Designing a minibinder against the putative HNH nuclease YajD

A proline sits just past the end of a helix in our target, the putative HNH nuclease YajD from Bacteroidales. Its ring lies between a valine and a leucine, with a threonine and another proline on a loop nearby. Facing it is a helical minibinder of 72 residues. Every structure here is a model, and every effect on binding is a computed judgment of the modelled interface, with nothing measured.

The target sequence, possibly one domain of the protein: MKARNKQYTELLNCTRWRNLRNTYLVSQPLCERCLQQGKTTPATEVHHIQPLENYINTPERMKALAYDPSNLQALCHACHVQVHIELKSKSKKATKERNKQLTELFVKKFFT

The starting binder: MSLEEEYERIVDENPLLSPIHKKILKNAFKRMAKYEEGKPPEERLKEVLAVLESFMRIVRKIEEYGEGFLSE

Structure prediction before any mutation:
Amino acid sequence: MKARNKQYTELLNCTRWRNLRNTYLVSQPLCERCLQQGKTTPATEVHHIQPLENYINTPERMKALAYDPSNLQALCHACHVQVHIELKSKSKKATKERNKQLTELFVKKFFT
Amino acid sequence: MSLEEEYERIVDENPLLSPIHKKILKNAFKRMAKYEEGKPPEERLKEVLAVLESFMRIVRKIEEYGEGFLSE
């Protein structure tokens, strides 16, 4: 885990978040990703659709997104882990593809 | 009896659920029923009970935190 800063940690280690998380899970008791795959699994975790880590430099926006119910998704543990793996993989893949495209443009320019 | 009607009966017959919690679970079980046709009855029951147990666990956390929350 790259350092989760103090503001991030405080947003999620508080009464406001605990109450919102639990209330949201009661309102959405099924894992939404499992449902899309035709499986019925209880939701036990809440995912921030726009990851708060991307807003560390804008604390007021990070706070707004932390407690915005439209930025929440109810997931089981396995799906929540998978979503984070997918987010990390997309970031690495996008960087690799961009670098490959730049290399291909360089080769094209100097060897044709 | 349709699977949707069966699941609604399970919710309605549970004396531990408030009216609002019954409404939420009925909607959830209605969504589940769409994917449960053709499954063995014991598998369907296992899935319904898992959702109910998980739901009740969270409801109890809300009640526990509401009662003792300020002490933490």

The binder's second helix lies across the target's P29, L30 and T40, while its third runs past the target's P42 and V26 toward R18. All edits are to the binder, and each mutant is compared with the parent, the best design so far.

What does I58→L do to the predicted strength of the complex? It weakens it greatly. In the parent, I58 of the third helix rests against the target's N22, L25 and V26, but the mutant has no reliable bound pose. Leucine has the same atoms and branches one carbon farther out, so this spot may be sensitive to shape as well as greasiness.

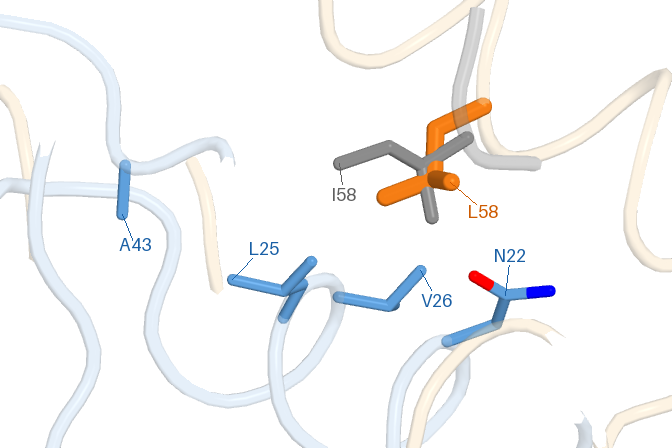
I58→L, overlaid on the parent's pose near target N22, L25 and V26, with the old side chain gray, the new one orange and the target's residues blue. These views use one predicted model apiece and draw its polar contacts as dashes; the text follows the consensus of the predictions, so the two can differ.

Is the E36→K mutant expected to keep, gain or lose binding? It is likely to lose a great deal. E36, on the second helix, hydrogen-bonds to the target's T40, and with lysine no convincing complex emerges. Lysine cannot accept a hydrogen bond, and it brings positive charge near the target's K39; either could be responsible.

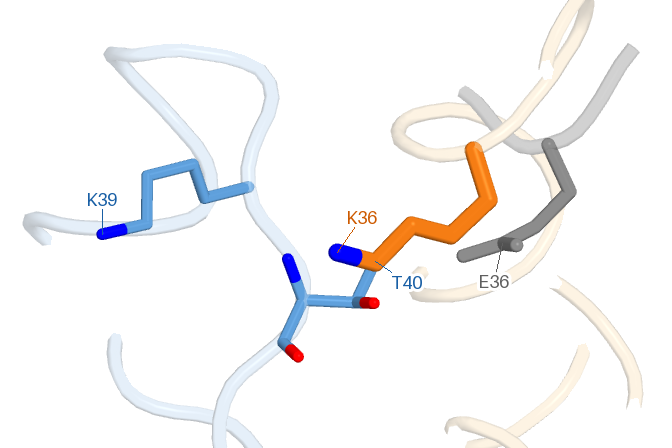
E36→K, overlaid on the parent's pose beside target K39 and T40.

Should we consider S54→N with L70→G a downgrade from the parent? No, it is a predicted upgrade, and this mutant becomes the parent. S54, on the third helix, sits against the target's P42. Asparagine keeps that contact, and its longer amide side chain adds a hydrogen bond to the backbone of the target's A43. Loop position 70 makes no lasting contact with either residue in place. The new bond is a plausible cause, though the edits are not tested separately.

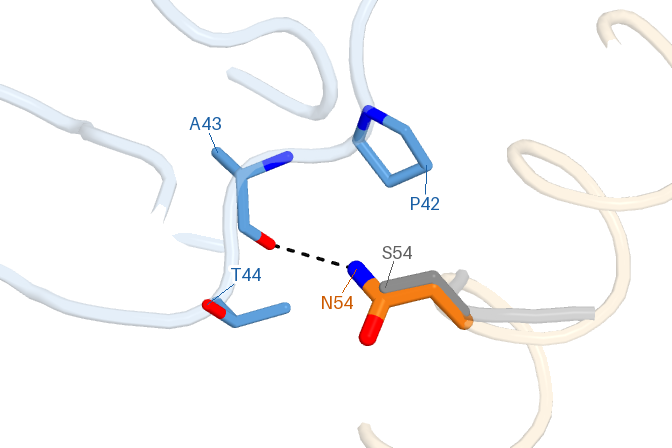
S54→N beside target P42, A43 and T44.

How do I24→R and I58→W together affect the complex? They weaken it sharply in the prediction. On the second helix, I24 covers the target's V26, S27 and P29, whereas arginine misses the proline. Tryptophan at 58 still meets the target's N22 and L25, but trades V26 for T44. Both edits give up nonpolar contact near the middle of the site, and we cannot divide the blame between them.

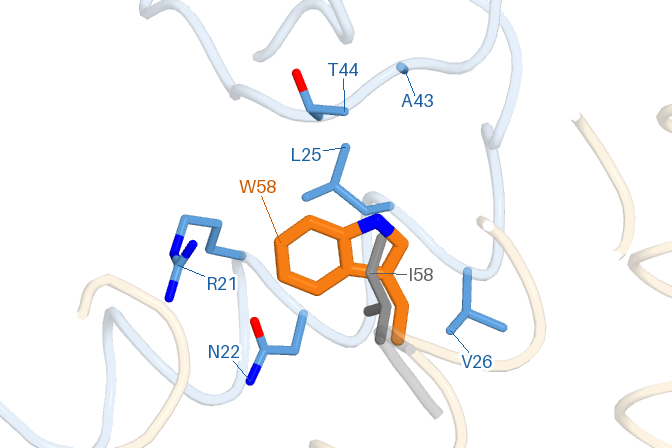
I58→W among target N22, L25, V26 and T44.

Would we expect R31→F to keep, gain or lose binding? It is likely to lose heavily. R31, on the second helix, only grazes the target's Q28, L30 and L35, and phenylalanine finds no stable contact at all. The binder shifts, losing the hydrogen bonds from its E36 and E47 to the target's T40 and the contact of its Y65 with the target's R18. Perhaps a rigid ring cannot be accommodated where a flexible chain can.

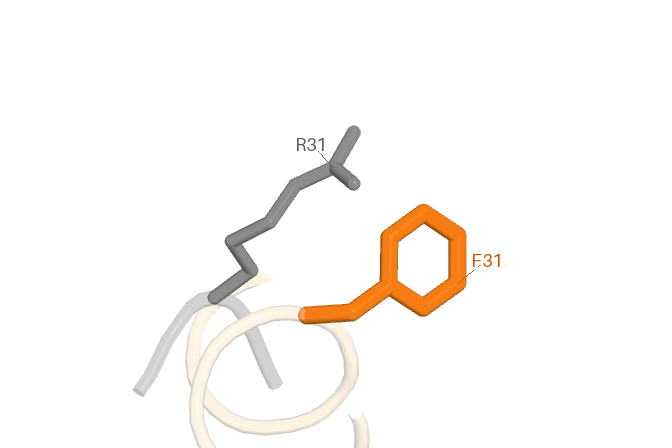
R31→F, with the old binder overlaid on the new pose and no target residue near enough to draw.

Is S71→A a step down from the parent? No, it is computed to be a lateral move, and the parent stays. Position 71 is in the binder's terminal loop, where neither serine nor alanine settles against the target. Removing this hydroxyl seems to leave the interface with nothing to miss.

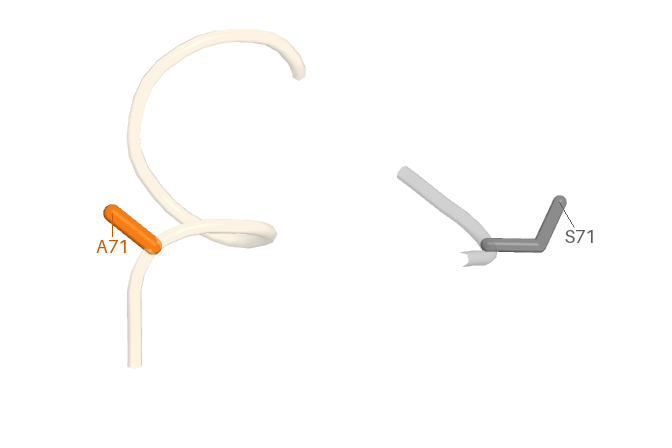
S71→A, with the old binder overlaid on the new pose and no target residue within drawing range.

What does F55→H do to the modelled strength of the complex? It weakens it. F55, on the third helix, lies against the target's V26 and P29, while histidine reaches only V26. Phenyl rings pack well on proline, and the smaller, more polar imidazole is probably a poorer cover for this nonpolar patch.

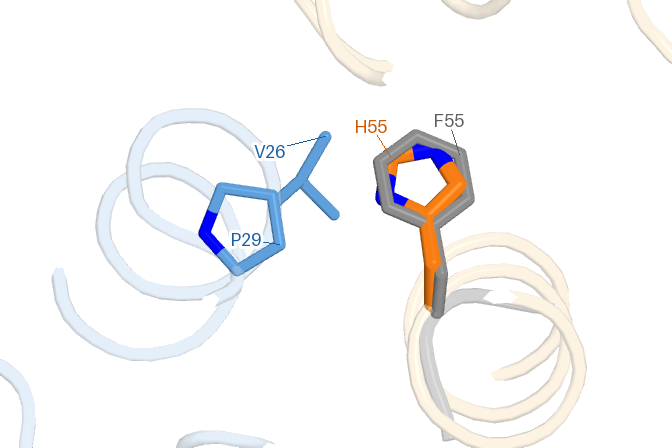
F55→H beside target V26 and P29.

With R31→M and F69→H, is binding expected to hold, rise or fall? It is likely to hold, so the parent is unchanged. Methionine turns the light touches of R31 into packing on the target's L35. Near the end of the third helix, F69 merely brushes the target's R18, and histidine has no regular partner. Elsewhere, the binder's A28 leaves the target's P29, and its E47 loses the bond to T40. Gains and losses may cancel, but the result fits the idea that position 31 tolerates a flexible chain.

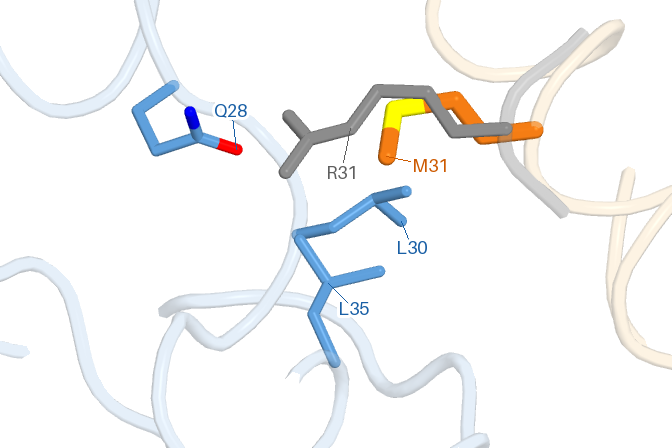
R31→M near target Q28, L30 and L35.

Does Y35→H count as a downgrade? No, the prediction is essentially level, and the edit is not kept. The binder's Y35, on the second helix, spans the target's L35, G38 and T40. Histidine retains G38 and T40 but lets go of the leucine, which suggests that this particular contact contributes little.

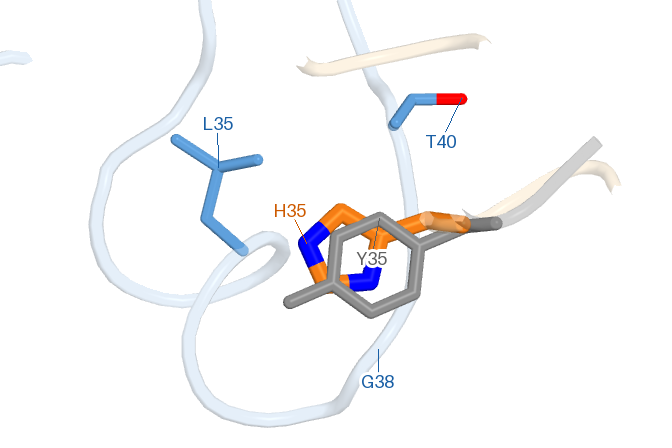
Y35→H against target L35, G38 and T40.

What happens to the complex with F55→G and I62→F? Its predicted strength drops steeply. In the parent, F55 covers the target's V26 and P29, and I62, two turns along the helix, meets the target's N22. The mutant cannot be placed with confidence. Glycine removes the ring and tends to destabilize helices, while phenylalanine may crowd position 62. The histidine result makes us suspect position 55, but either edit could do the damage.

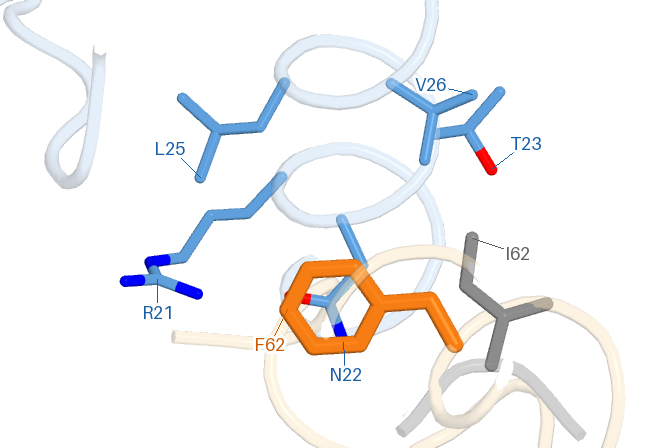
I62→F, overlaid on the parent's pose near target N22, L25 and V26.

Should N54→F keep, gain or lose binding? It is predicted to lose some. Asparagine touches the target's P42 and bonds to the backbone of A43; phenylalanine does neither and rests on the target's T44 instead. The binder's A28 and E47 also lose their contacts with P29 and T40, though that happened without net cost in the mutant carrying M31. The likelier explanation is local: a phenyl ring has nothing to offer a polar backbone group.

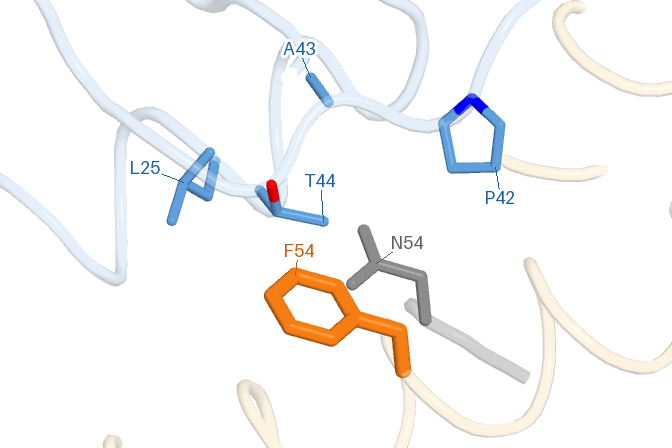
N54→F near target P42, A43 and T44.

Is I58→L a downgrade when the parent carries N54 and G70? Yes, a predicted downgrade, though milder than before. This time we have a pose to inspect: leucine keeps the target's L25 but loses N22 and V26. That supports the inference that isoleucine's shape lets it lie across this stretch of the target's helix.

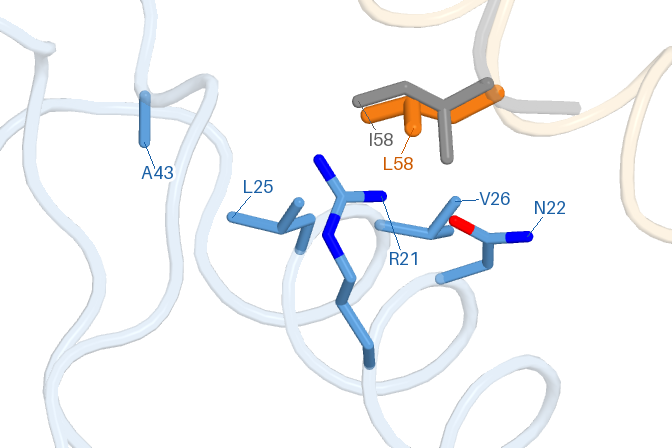
I58→L beside target N22, L25 and V26.

What does E47→D do to the computed strength of the complex? It strengthens it, and this mutant becomes the parent. E47, on the third helix, hydrogen-bonds to the target's T40, which the shorter aspartate hardly reaches. Meanwhile, the binder's E36 adds packing to its own bond with T40, and the binder's Y35 comes off that threonine. A closer fit for E36 may help, but the contacts do not clearly explain the gain.

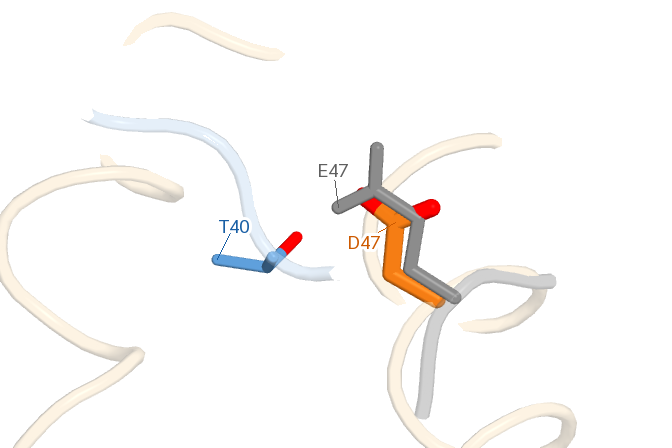
E47→D beside target T40.

Is the N27→R mutant expected to bind better, worse or much the same? Much the same, and the parent stays. The binder's N27, on the second helix, has no persistent contact, while arginine reaches the backbone of the target's S27 and makes a hydrogen bond. Restraining a long side chain and displacing water may cost about as much as that bond earns.

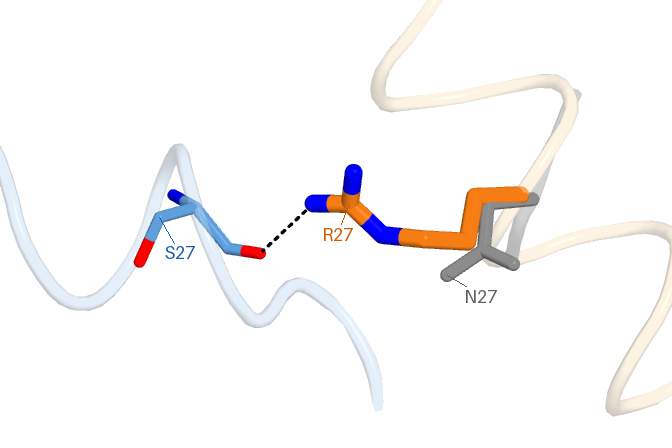
N27→R beside target S27.

Are Y65→N and F69→G together a step backward? No, a sideways step in the prediction, and neither is carried forward. Y65 leans on the target's R18, whereas asparagine only skims R18 and N19. Glycine at 69 gives up a faint touch on R18. Since both rings can go at once, this end of the third helix appears to contribute little.

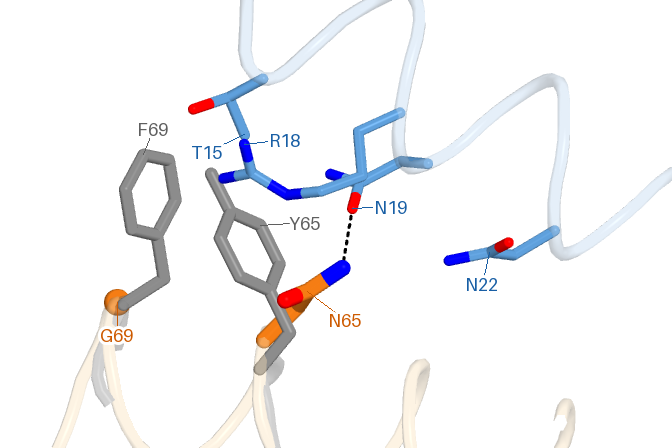
Y65→N and F69→G near target T15, R18, N19 and N22.

What does Y35→H do to predicted binding now that the parent carries D47? Nothing notable, so tyrosine stays. Here it touches the target's L35 and G38, and histidine keeps only G38. Once again, the smaller ring gives up the leucine at no evident cost.

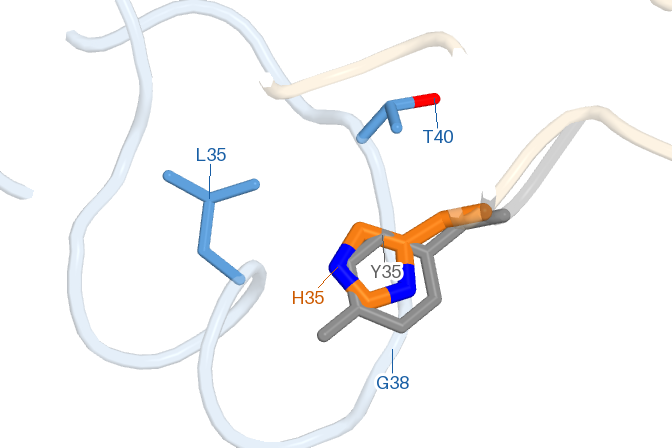
Y35→H near target L35, G38 and T40.

The best design overall carries E47→D, S54→N and L70→G. Its modelled interface is confident, and it is predicted to bind far better than the starting design.

The final sequence: MSLEEEYERIVDENPLLSPIHKKILKNAFKRMAKYEEGKPPEERLKDVLAVLENFMRIVRKIEEYGEGFGSE

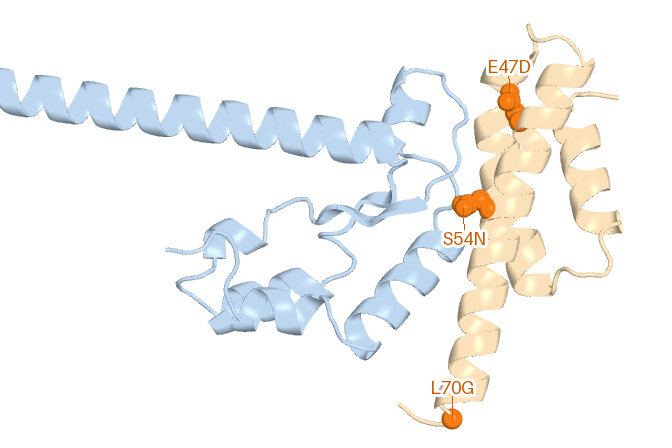
The whole final complex, with the target pale blue, the binder pale orange and the side chains that differ from the start as orange spheres.

So what does this target want from a binder? The predictions favor close nonpolar cover over its L25, V26, P29 and L30. The clearest preferences are the binder's F55 over histidine and I58 over leucine. The binder's I24, A28, M32, V51, V59 and I62 complete that surface, although none is tested alone.

Along the target's loop, the predictions favor glutamate at binder position 36 to bond with T40, the shorter aspartate at 47, and a modest polar side chain at 54, where asparagine reaches the backbone of A43. Binder position 31 appears to suit a flexible chain, while 27, 35, 65, 69 and 71 tolerate the replacements tried.

The models argue against lysine at 36, phenylalanine at 31 or 54, and the pairings of R24 with W58 and G55 with F62. They also give little reason to chase extra hydrogen bonds for their own sake: here, a good fit over the nonpolar patch appears to matter more.